# Fitting a nanobody to photoactive yellow protein

How do you grip a surface where oily side chains sit right beside amides and charges? That is the problem at this site on photoactive yellow protein. Covering nonpolar surface is generally favorable, but a polar group that loses its water needs a new partner.

Here is the target: MKISDNGLPTWLDANTDEAYDDLDFGIVRMDYRGIITAYNSAESALSGVTKENAIGKHFFTQVAPCTNNFMVAERYKEEELDEVIPYMFTYVTKPTKVELRLIKAKNGNQYLLAHKA

And here is our starting nanobody: EVKLVESGGGLVQPGGSLRLSCAASGRDISFLLMGWYRQTPGKQRDLVAGIDQPGNTKYGDSVKGRFTISRDNTKNTVYLQMNSLKPEDTAVYYCAAAELVSLRPDEYDYWGQGTQVTVSS

Co-folded model of the target and the binder:
């Protein structure tokens, strides 16, 4: 399953953290407030943040402040969102170019998917 | 707590320029969304400009191409360069800051007291 697959948003809603760990791209699931409810192994490897330390925290202000901006975090204020953008993660150790998919699901779940470019 | 203090307002003729400053204390502005809003009597505060944590900018439609937001992290200060000023730009200008990025004034955490800008011949 690829980050750009049209069926991916529906699959994400229907599955859990355990299934997310089978994919080779990062997956962050948030509630409507931005609080992390799922954080797969690929995302943990990309960010250097463990699932344990990420779950229950605010993604944009606590876990990934490099995304607290008009290009990423602000987009989740839109009524609808499913868009792929190029991006640069600026983690402590080294900047990493990624392809991000930003998804706002009808059920209120919000997703940020990351694939190393 | 973050304290914001605006300066540089005043009276200017149409076509003129002003530079507003917003000095911040209490926190490093490199971790905040910083913005300028303006308000005329009886109206809501309108977005003028915003600068996010990595330095991306956004502008209100009526000021695009004429106003420039910038910041100097070493002085913990945000600026608004206002060129080609029009009578319609007459307002109180407020500096504002937010922890989570937003363009909605009700989601900003910190506000300055405002500085008056008057554009009149």
């Amino acid at each position: 399953m690829k980050i750009s697959d049209n069926g991916l948003p529906t699959w994400l809603d229907a599955n859990t953290d355990e299934a997310y760990d089978d994919l080779d791209f990062g997956i962050v699931r948030m509630d409507y407030r931005g609080i992390i409810t799922a954080y797969n192994s690929a995302e943990s490897a990309l960010s250097g943040v463990t699932k344990e330390n990420a779950i229950g925290k605010h993604f944009f202000t606590q876990v990934a402040p490099c995304t607290n901006n008009f290009m990423v975090a602000e987009r989740y204020k839109e009524e609808e969102l499913d868009e792929v953008i190029p991006y640069m993660f600026t983690y402590v150790t080294k900047p990493t170019k990624v392809e991000l998919r930003l998804i706002k699901a009808k059920n209120g779940n919000q997703y940020l998917l990351a694939h190393k470019a | 707590e973050v304290k914001l203090v605006e300066s540089g307002g005043g009276l200017v003729q149409p076509g003129g320029s002003l530079r507003l400053s917003c000095a911040a204390s209490g926190r490093d502005i490199s971790f905040l969304l910083m913005g300028w809003y303006r308000q005329t009597p009886g109206k809501q505060r309108d977005l003028v400009a915003g600068i996010d944590q990595p330095g991306n900018t956004k502008y209100g439609d009526s000021v695009k191409g004429r106003f420039t937001i910038s910041r100097d992290n070493t002085k913990n200060t945000v600026y608004l360069q206002m060129n080609s000023l029009k009578p319609e730009d007459t307002a109180v200008y407020y500096c504002a800051a937010a922890e989570l990025v937003s363009l909605r004034p009700d989601e900003y955490d910190y506000w300055g007291q405002g500085t008056q800008v008057t554009v009149s011949s």

All structures and binding changes here come from computation, with nothing measured at the bench. Numbering is sequential along each chain and follows no antibody scheme. We compare each variant with the baseline, the best design so far, and carry a mutation forward only if it improves the prediction.

## 1. p.Leu33Tyr

We begin in the binder's CDR1, putting tyrosine in place of Leu33, which rests against target Phe70. The variant comes out behind in the prediction. It has no reliable bound arrangement, so we can only suspect that the ring is too bulky.

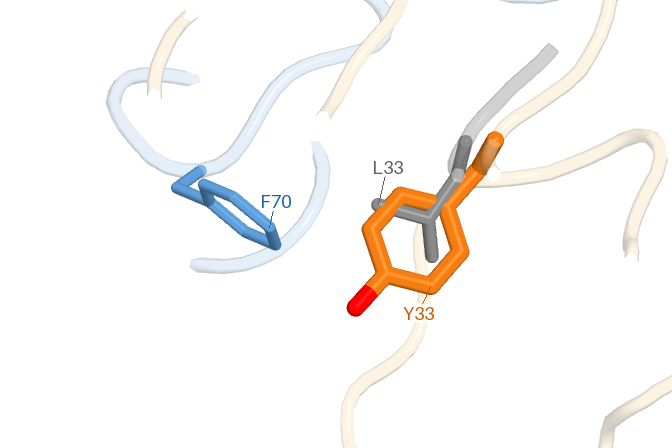
Here is p.Leu33Tyr beside target Phe70, with the old side chain gray, the new one orange and target residues blue. These views use one predicted model apiece and draw its polar contacts as dashes; some don't hold up in repeat predictions, and the text doesn't count them.

## 2. p.Gly50Tyr

Gly50, in CDR2, only grazes target Phe70. Tyrosine here is predicted to diminish binding sharply. No convincing complex emerges, perhaps because there is no room for a large side chain.

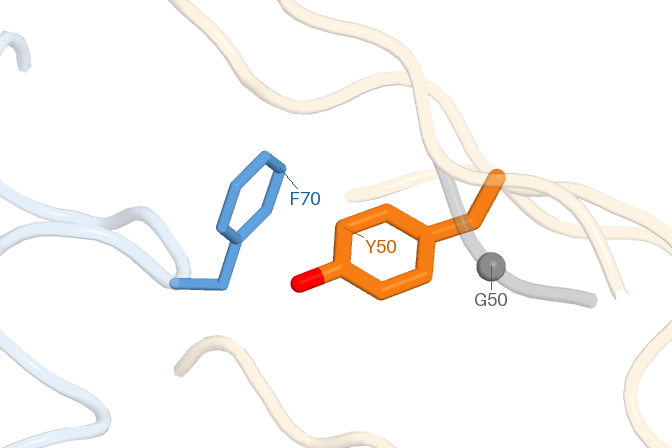
We see p.Gly50Tyr with target Phe70.

## 3. p.Leu33Asn

Back at Leu33, we trade the nonpolar neighbor of target Phe70 for a small amide. Predicted affinity rises, and Asn33 enters the baseline. A hydrogen bond to target Asn68 replaces the packing, suggesting that a well-placed polar partner is worth more here.

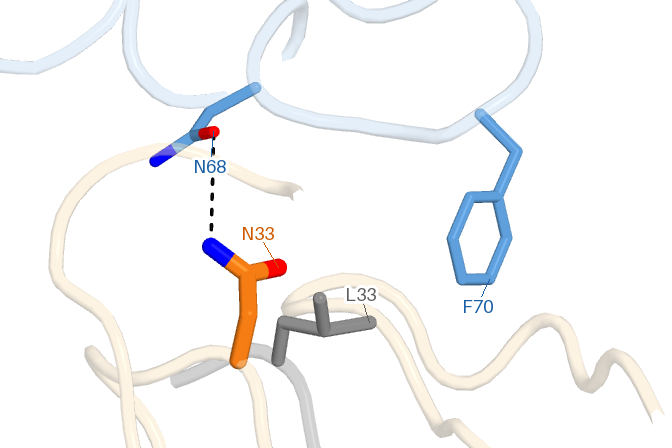
Target Asn68 and Phe70 appear with p.Leu33Asn.

## 4. p.Asn33Lys

Now Asn33, with its hydrogen bond to target Asn68, becomes lysine. By the model, this variant is far less likely to bind. Its placement is uncertain, but a long, charged chain probably cannot stand in for the compact amide.

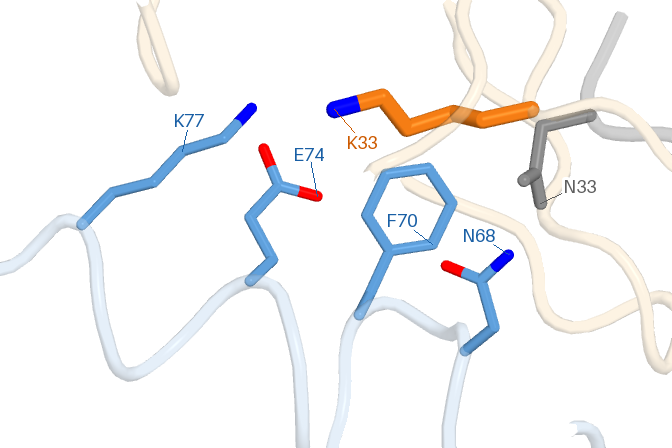
This view shows p.Asn33Lys with target Asn68, Phe70, Glu74 and Lys77.

## 5. p.Lys58Arg

In CDR2, Lys58 lies against target Phe70, and arginine preserves its charge. The mutation is expected to help, so we keep it. Arg58 still meets the ring, although a hydrogen bond from the backbone of binder Val101 to target Lys77 disappears. The flat guanidinium group may suit an aromatic neighbor better.

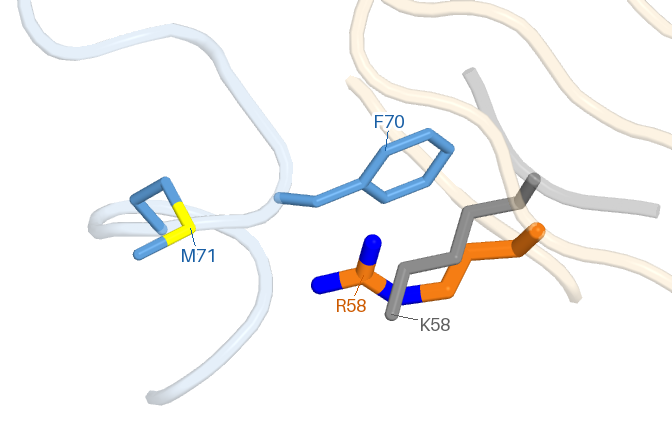
Here is p.Lys58Arg near target Phe70 and Met71.

## 6. p.Leu100Ile

Over in CDR3, Leu100 nestles against target His58, Phe60 and Thr61. What does its isomer do? Predicted affinity falls steeply. Ile100 loses Phe60, and binder Asn33 loses its hydrogen bond to target Asn68. Branching closer to the backbone seems to disturb the fit beyond this one position.

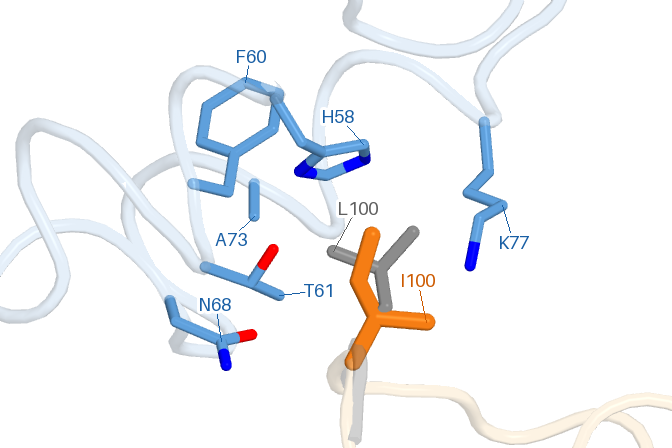
We see p.Leu100Ile with target residues including His58, Phe60, Thr61 and Asn68.

## 7. p.Pro54Phe

Pro54, a CDR2 residue touching target Asn69, becomes phenylalanine. This is predicted to boost binding, and it joins the baseline. Phe54 keeps Asn69 and also reaches target Cys66, so the gain plausibly comes from covering more surface.

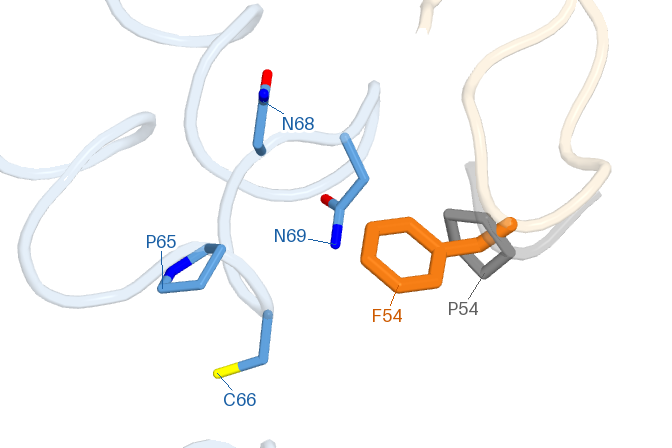
Target Pro65, Cys66, Asn68 and Asn69 accompany p.Pro54Phe.

## 8. p.Asp52Lys

Asp52, also in CDR2, contacts target Asn69 and Phe70 and hydrogen-bonds to the Phe70 backbone. Reversing its charge is expected to hurt badly. The binder cannot be placed with confidence, possibly because lysine cannot accept a hydrogen bond as the carboxylate does.

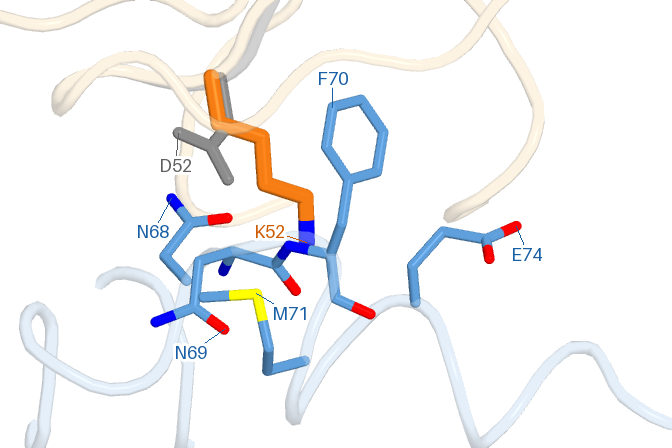
Laid onto the baseline's pose, p.Asp52Lys appears with target Asn68, Asn69, Phe70, Met71 and Glu74.

## 9. p.Gln53Phe

Next door, phenylalanine replaces Gln53, which just brushes target Asn68. The variant comes out far behind in the prediction. Phe53 does settle against Asn68, but a baseline contact between binder Asn56 and target Met71 is lost. The loop may shift to accommodate the ring.

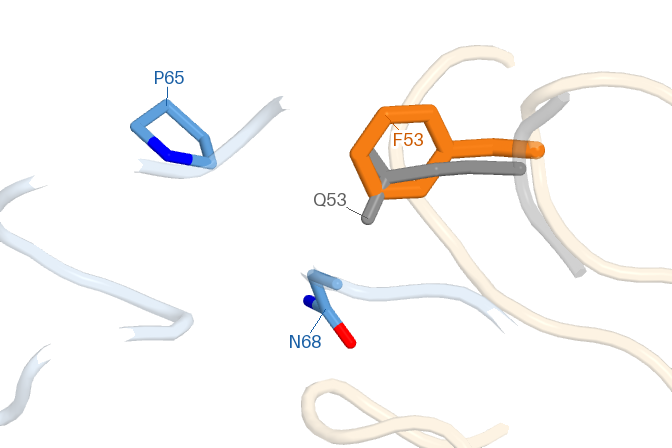
This is p.Gln53Phe with target Pro65 and Asn68.

## 10. p.Asn56Arg

Now take Asn56 itself, the CDR2 contact with target Met71, and make it arginine. Predicted affinity falls. Arg56 still touches Met71, so the contacts leave this result unexplained.

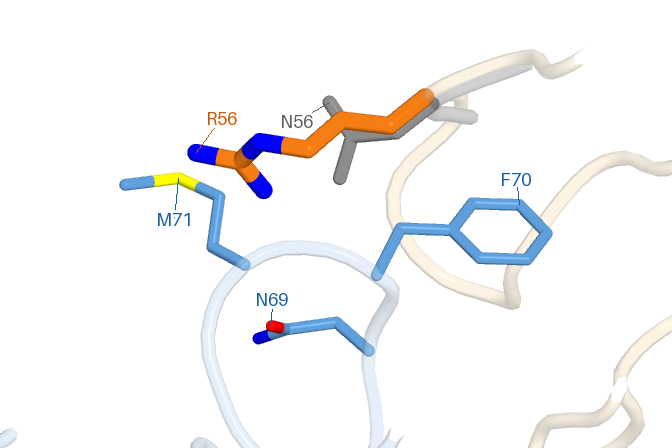
Target Asn69, Phe70 and Met71 are drawn with p.Asn56Arg.

## 11. p.Arg58Val

Binder Arg58 leans on target Phe70, and we shorten it to valine. By the model, binding becomes much less likely. Valine still reaches Phe70, but binder Asn56 parts from target Met71. Length or positive charge, which lysine and arginine share, may help position CDR2.

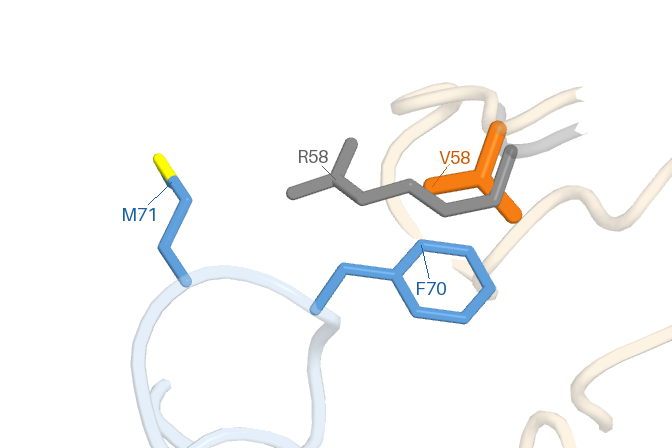
We see p.Arg58Val beside target Phe70 and Met71.

## 12. p.Leu100Asp

We return to Leu100 and its patch of target His58, Phe60 and Thr61, this time with aspartate. The mutation is predicted to diminish binding greatly, and it yields no trustworthy complex. Burying a charge where leucine sat is probably costly.

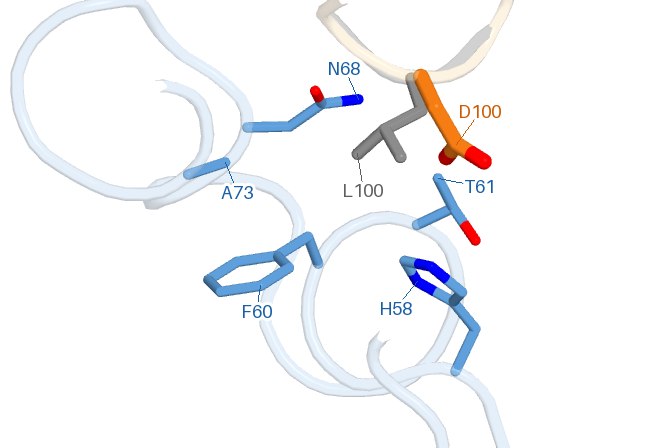
Overlaid on the baseline's pose, p.Leu100Asp is shown with target His58, Phe60, Thr61, Asn68 and Ala73.

## 13. p.Glu107Asn

Further along CDR3, Glu107 forms a salt bridge with target Lys77. Asparagine, shorter and neutral, is expected to hurt. It scarcely reaches the lysine, which suggests that the charge pair makes a useful contribution.

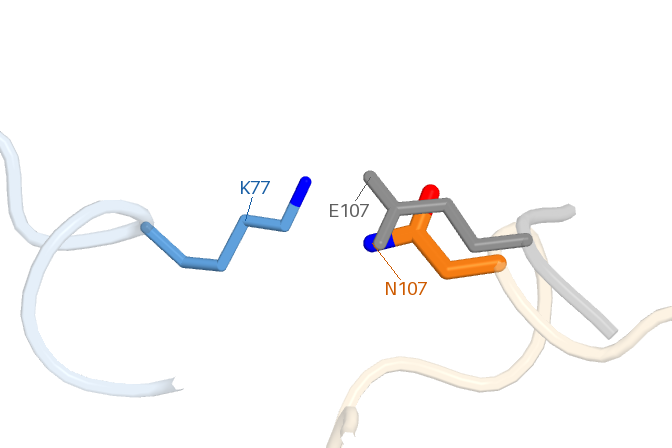
Here is p.Glu107Asn with target Lys77.

## 14. p.Val101Ile

Val101, in CDR3, touches target Asn68, Asn69, Phe70, Ala73 and Glu74, and its backbone hydrogen-bonds to Asn68. Isoleucine adds one carbon. Predicted affinity drops sharply. All those contacts survive, yet binder Asn56 loses target Met71, so the extra bulk may nudge the whole binder.

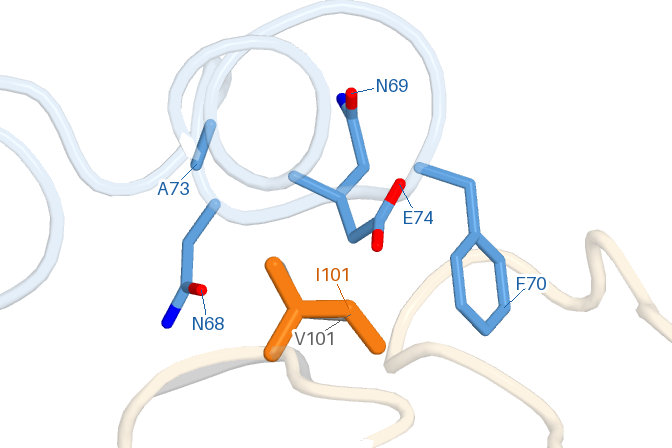
Target Asn68, Asn69, Phe70, Ala73 and Glu74 appear with p.Val101Ile.

## 15. p.Val101Thr

Threonine keeps the shape of Val101 but brings a hydroxyl to its place by target Phe70 and Ala73. This variant lands far behind in the prediction. We have no dependable structure to inspect, though burying an unpartnered hydroxyl would be a reasonable explanation.

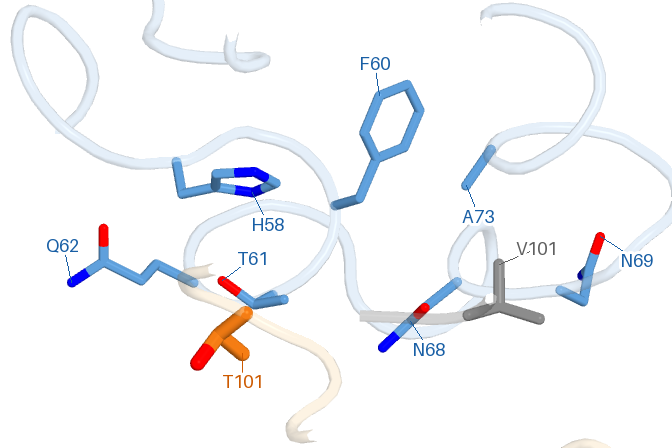
Placed on the baseline's pose, p.Val101Thr is seen with target residues including Phe60, Asn68, Asn69 and Ala73.

## 16. p.Glu99Asp

Glu99, in CDR3, hydrogen-bonds through its backbone to target Asn68. Shorten it to aspartate, and predicted binding is essentially unchanged, so the baseline keeps glutamate. The bond persists, presumably because it depends little on side-chain length.

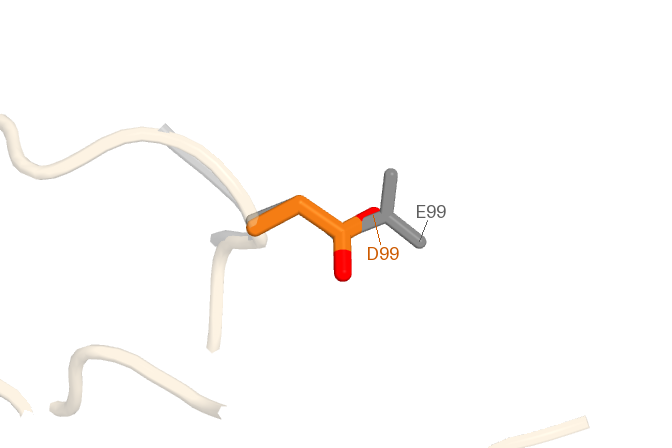
This shows p.Glu99Asp, with no target residue near enough to draw.

## 17. p.Asp52Trp

Tryptophan now replaces Asp52, the neighbor of target Asn69 and partner of the Phe70 backbone. The model makes this variant far less likely to bind and finds no clear placement for it. Like lysine, tryptophan is larger and lacks a side-chain acceptor, and either could be the trouble.

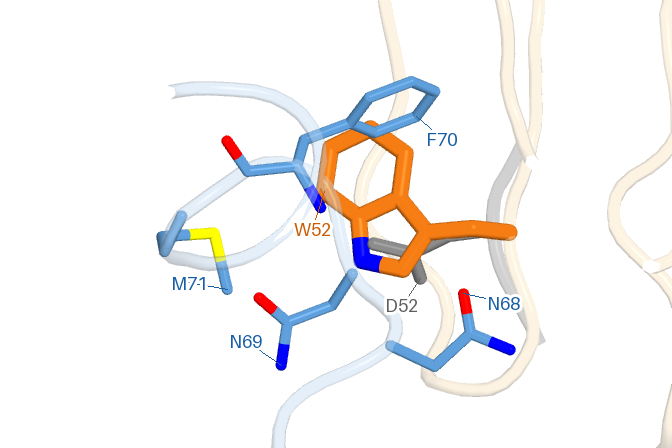
Superimposed on the baseline's pose, p.Asp52Trp appears with target Asn68, Asn69, Phe70 and Met71.

## 18. p.Leu100Ile

With Phe54 now in the baseline, isoleucine again replaces Leu100 against target His58, Phe60 and Thr61. Once more it is expected to hurt severely. Only the His58 contact remains, and binder Asn33 again loses its bond to target Asn68, supporting the idea that leucine's shape matters.

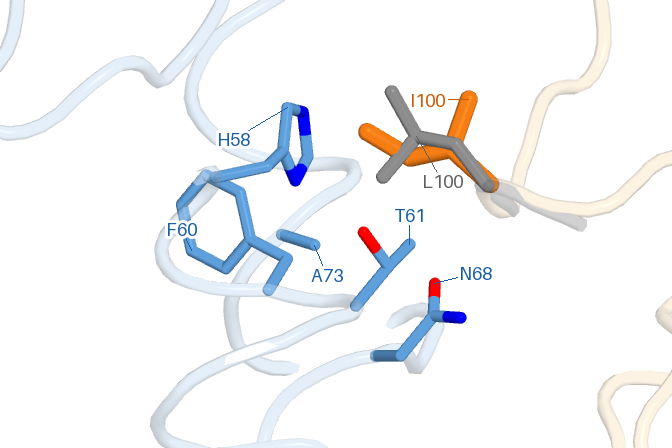
We see p.Leu100Ile with target His58, Phe60, Thr61, Asn68 and Ala73.

## What this target wants

The best design is variant 7, carrying p.Leu33Asn + p.Pro54Phe + p.Lys58Arg. It comes out far ahead of the start in the prediction, although confidence in its modelled interface is only moderate.

Here is its sequence: EVKLVESGGGLVQPGGSLRLSCAASGRDISFLNMGWYRQTPGKQRDLVAGIDQFGNTRYGDSVKGRFTISRDNTKNTVYLQMNSLKPEDTAVYYCAAAELVSLRPDEYDYWGQGTQVTVSS

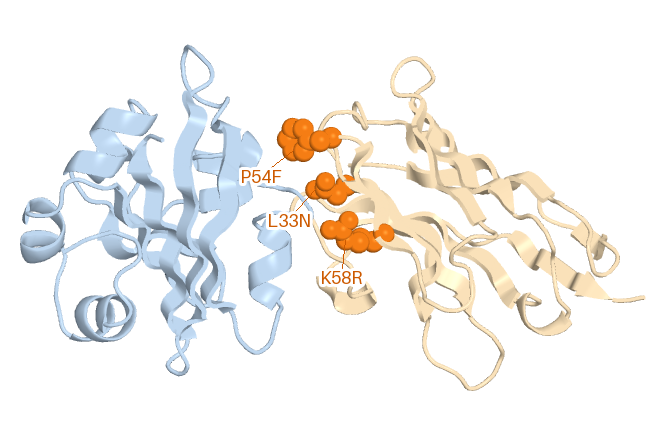
The whole complex shows the target in pale blue, the binder in pale orange and the side chains changed from the start as orange spheres.

So what do the predictions favor? In the binder's CDR3, they favor nonpolar side chains of a particular shape: leucine at 100 against target His58, Phe60 and Thr61, and valine at 101 against the stretch from Asn68 to Glu74. Binder Glu107 supplies a negative charge for target Lys77, while position 99 bonds through its backbone and takes either acidic residue. Binder Leu103 touches target Phe70 and Glu74, but no variant tests it.

In CDR1 and CDR2, they favor small hydrogen-bonding residues, Asn33 for target Asn68 and Asp52 for the target's Phe70 backbone. Broader side chains suit two other binder positions, with Phe54 covering target Cys66 and Asn69, and Arg58 lying against target Phe70. Binder Asn56 is preferred over arginine beside target Met71.

The predictions argue against large aromatics at binder positions 33, 50, 52 and 53, lysine at 33 or 52, valine at 58, a neutral amide at 107, and polar residues or even isoleucine at 100 and 101. And when you judge a mutation, look across the whole interface, because several variants with lower predicted affinity keep their local contacts while losing one elsewhere.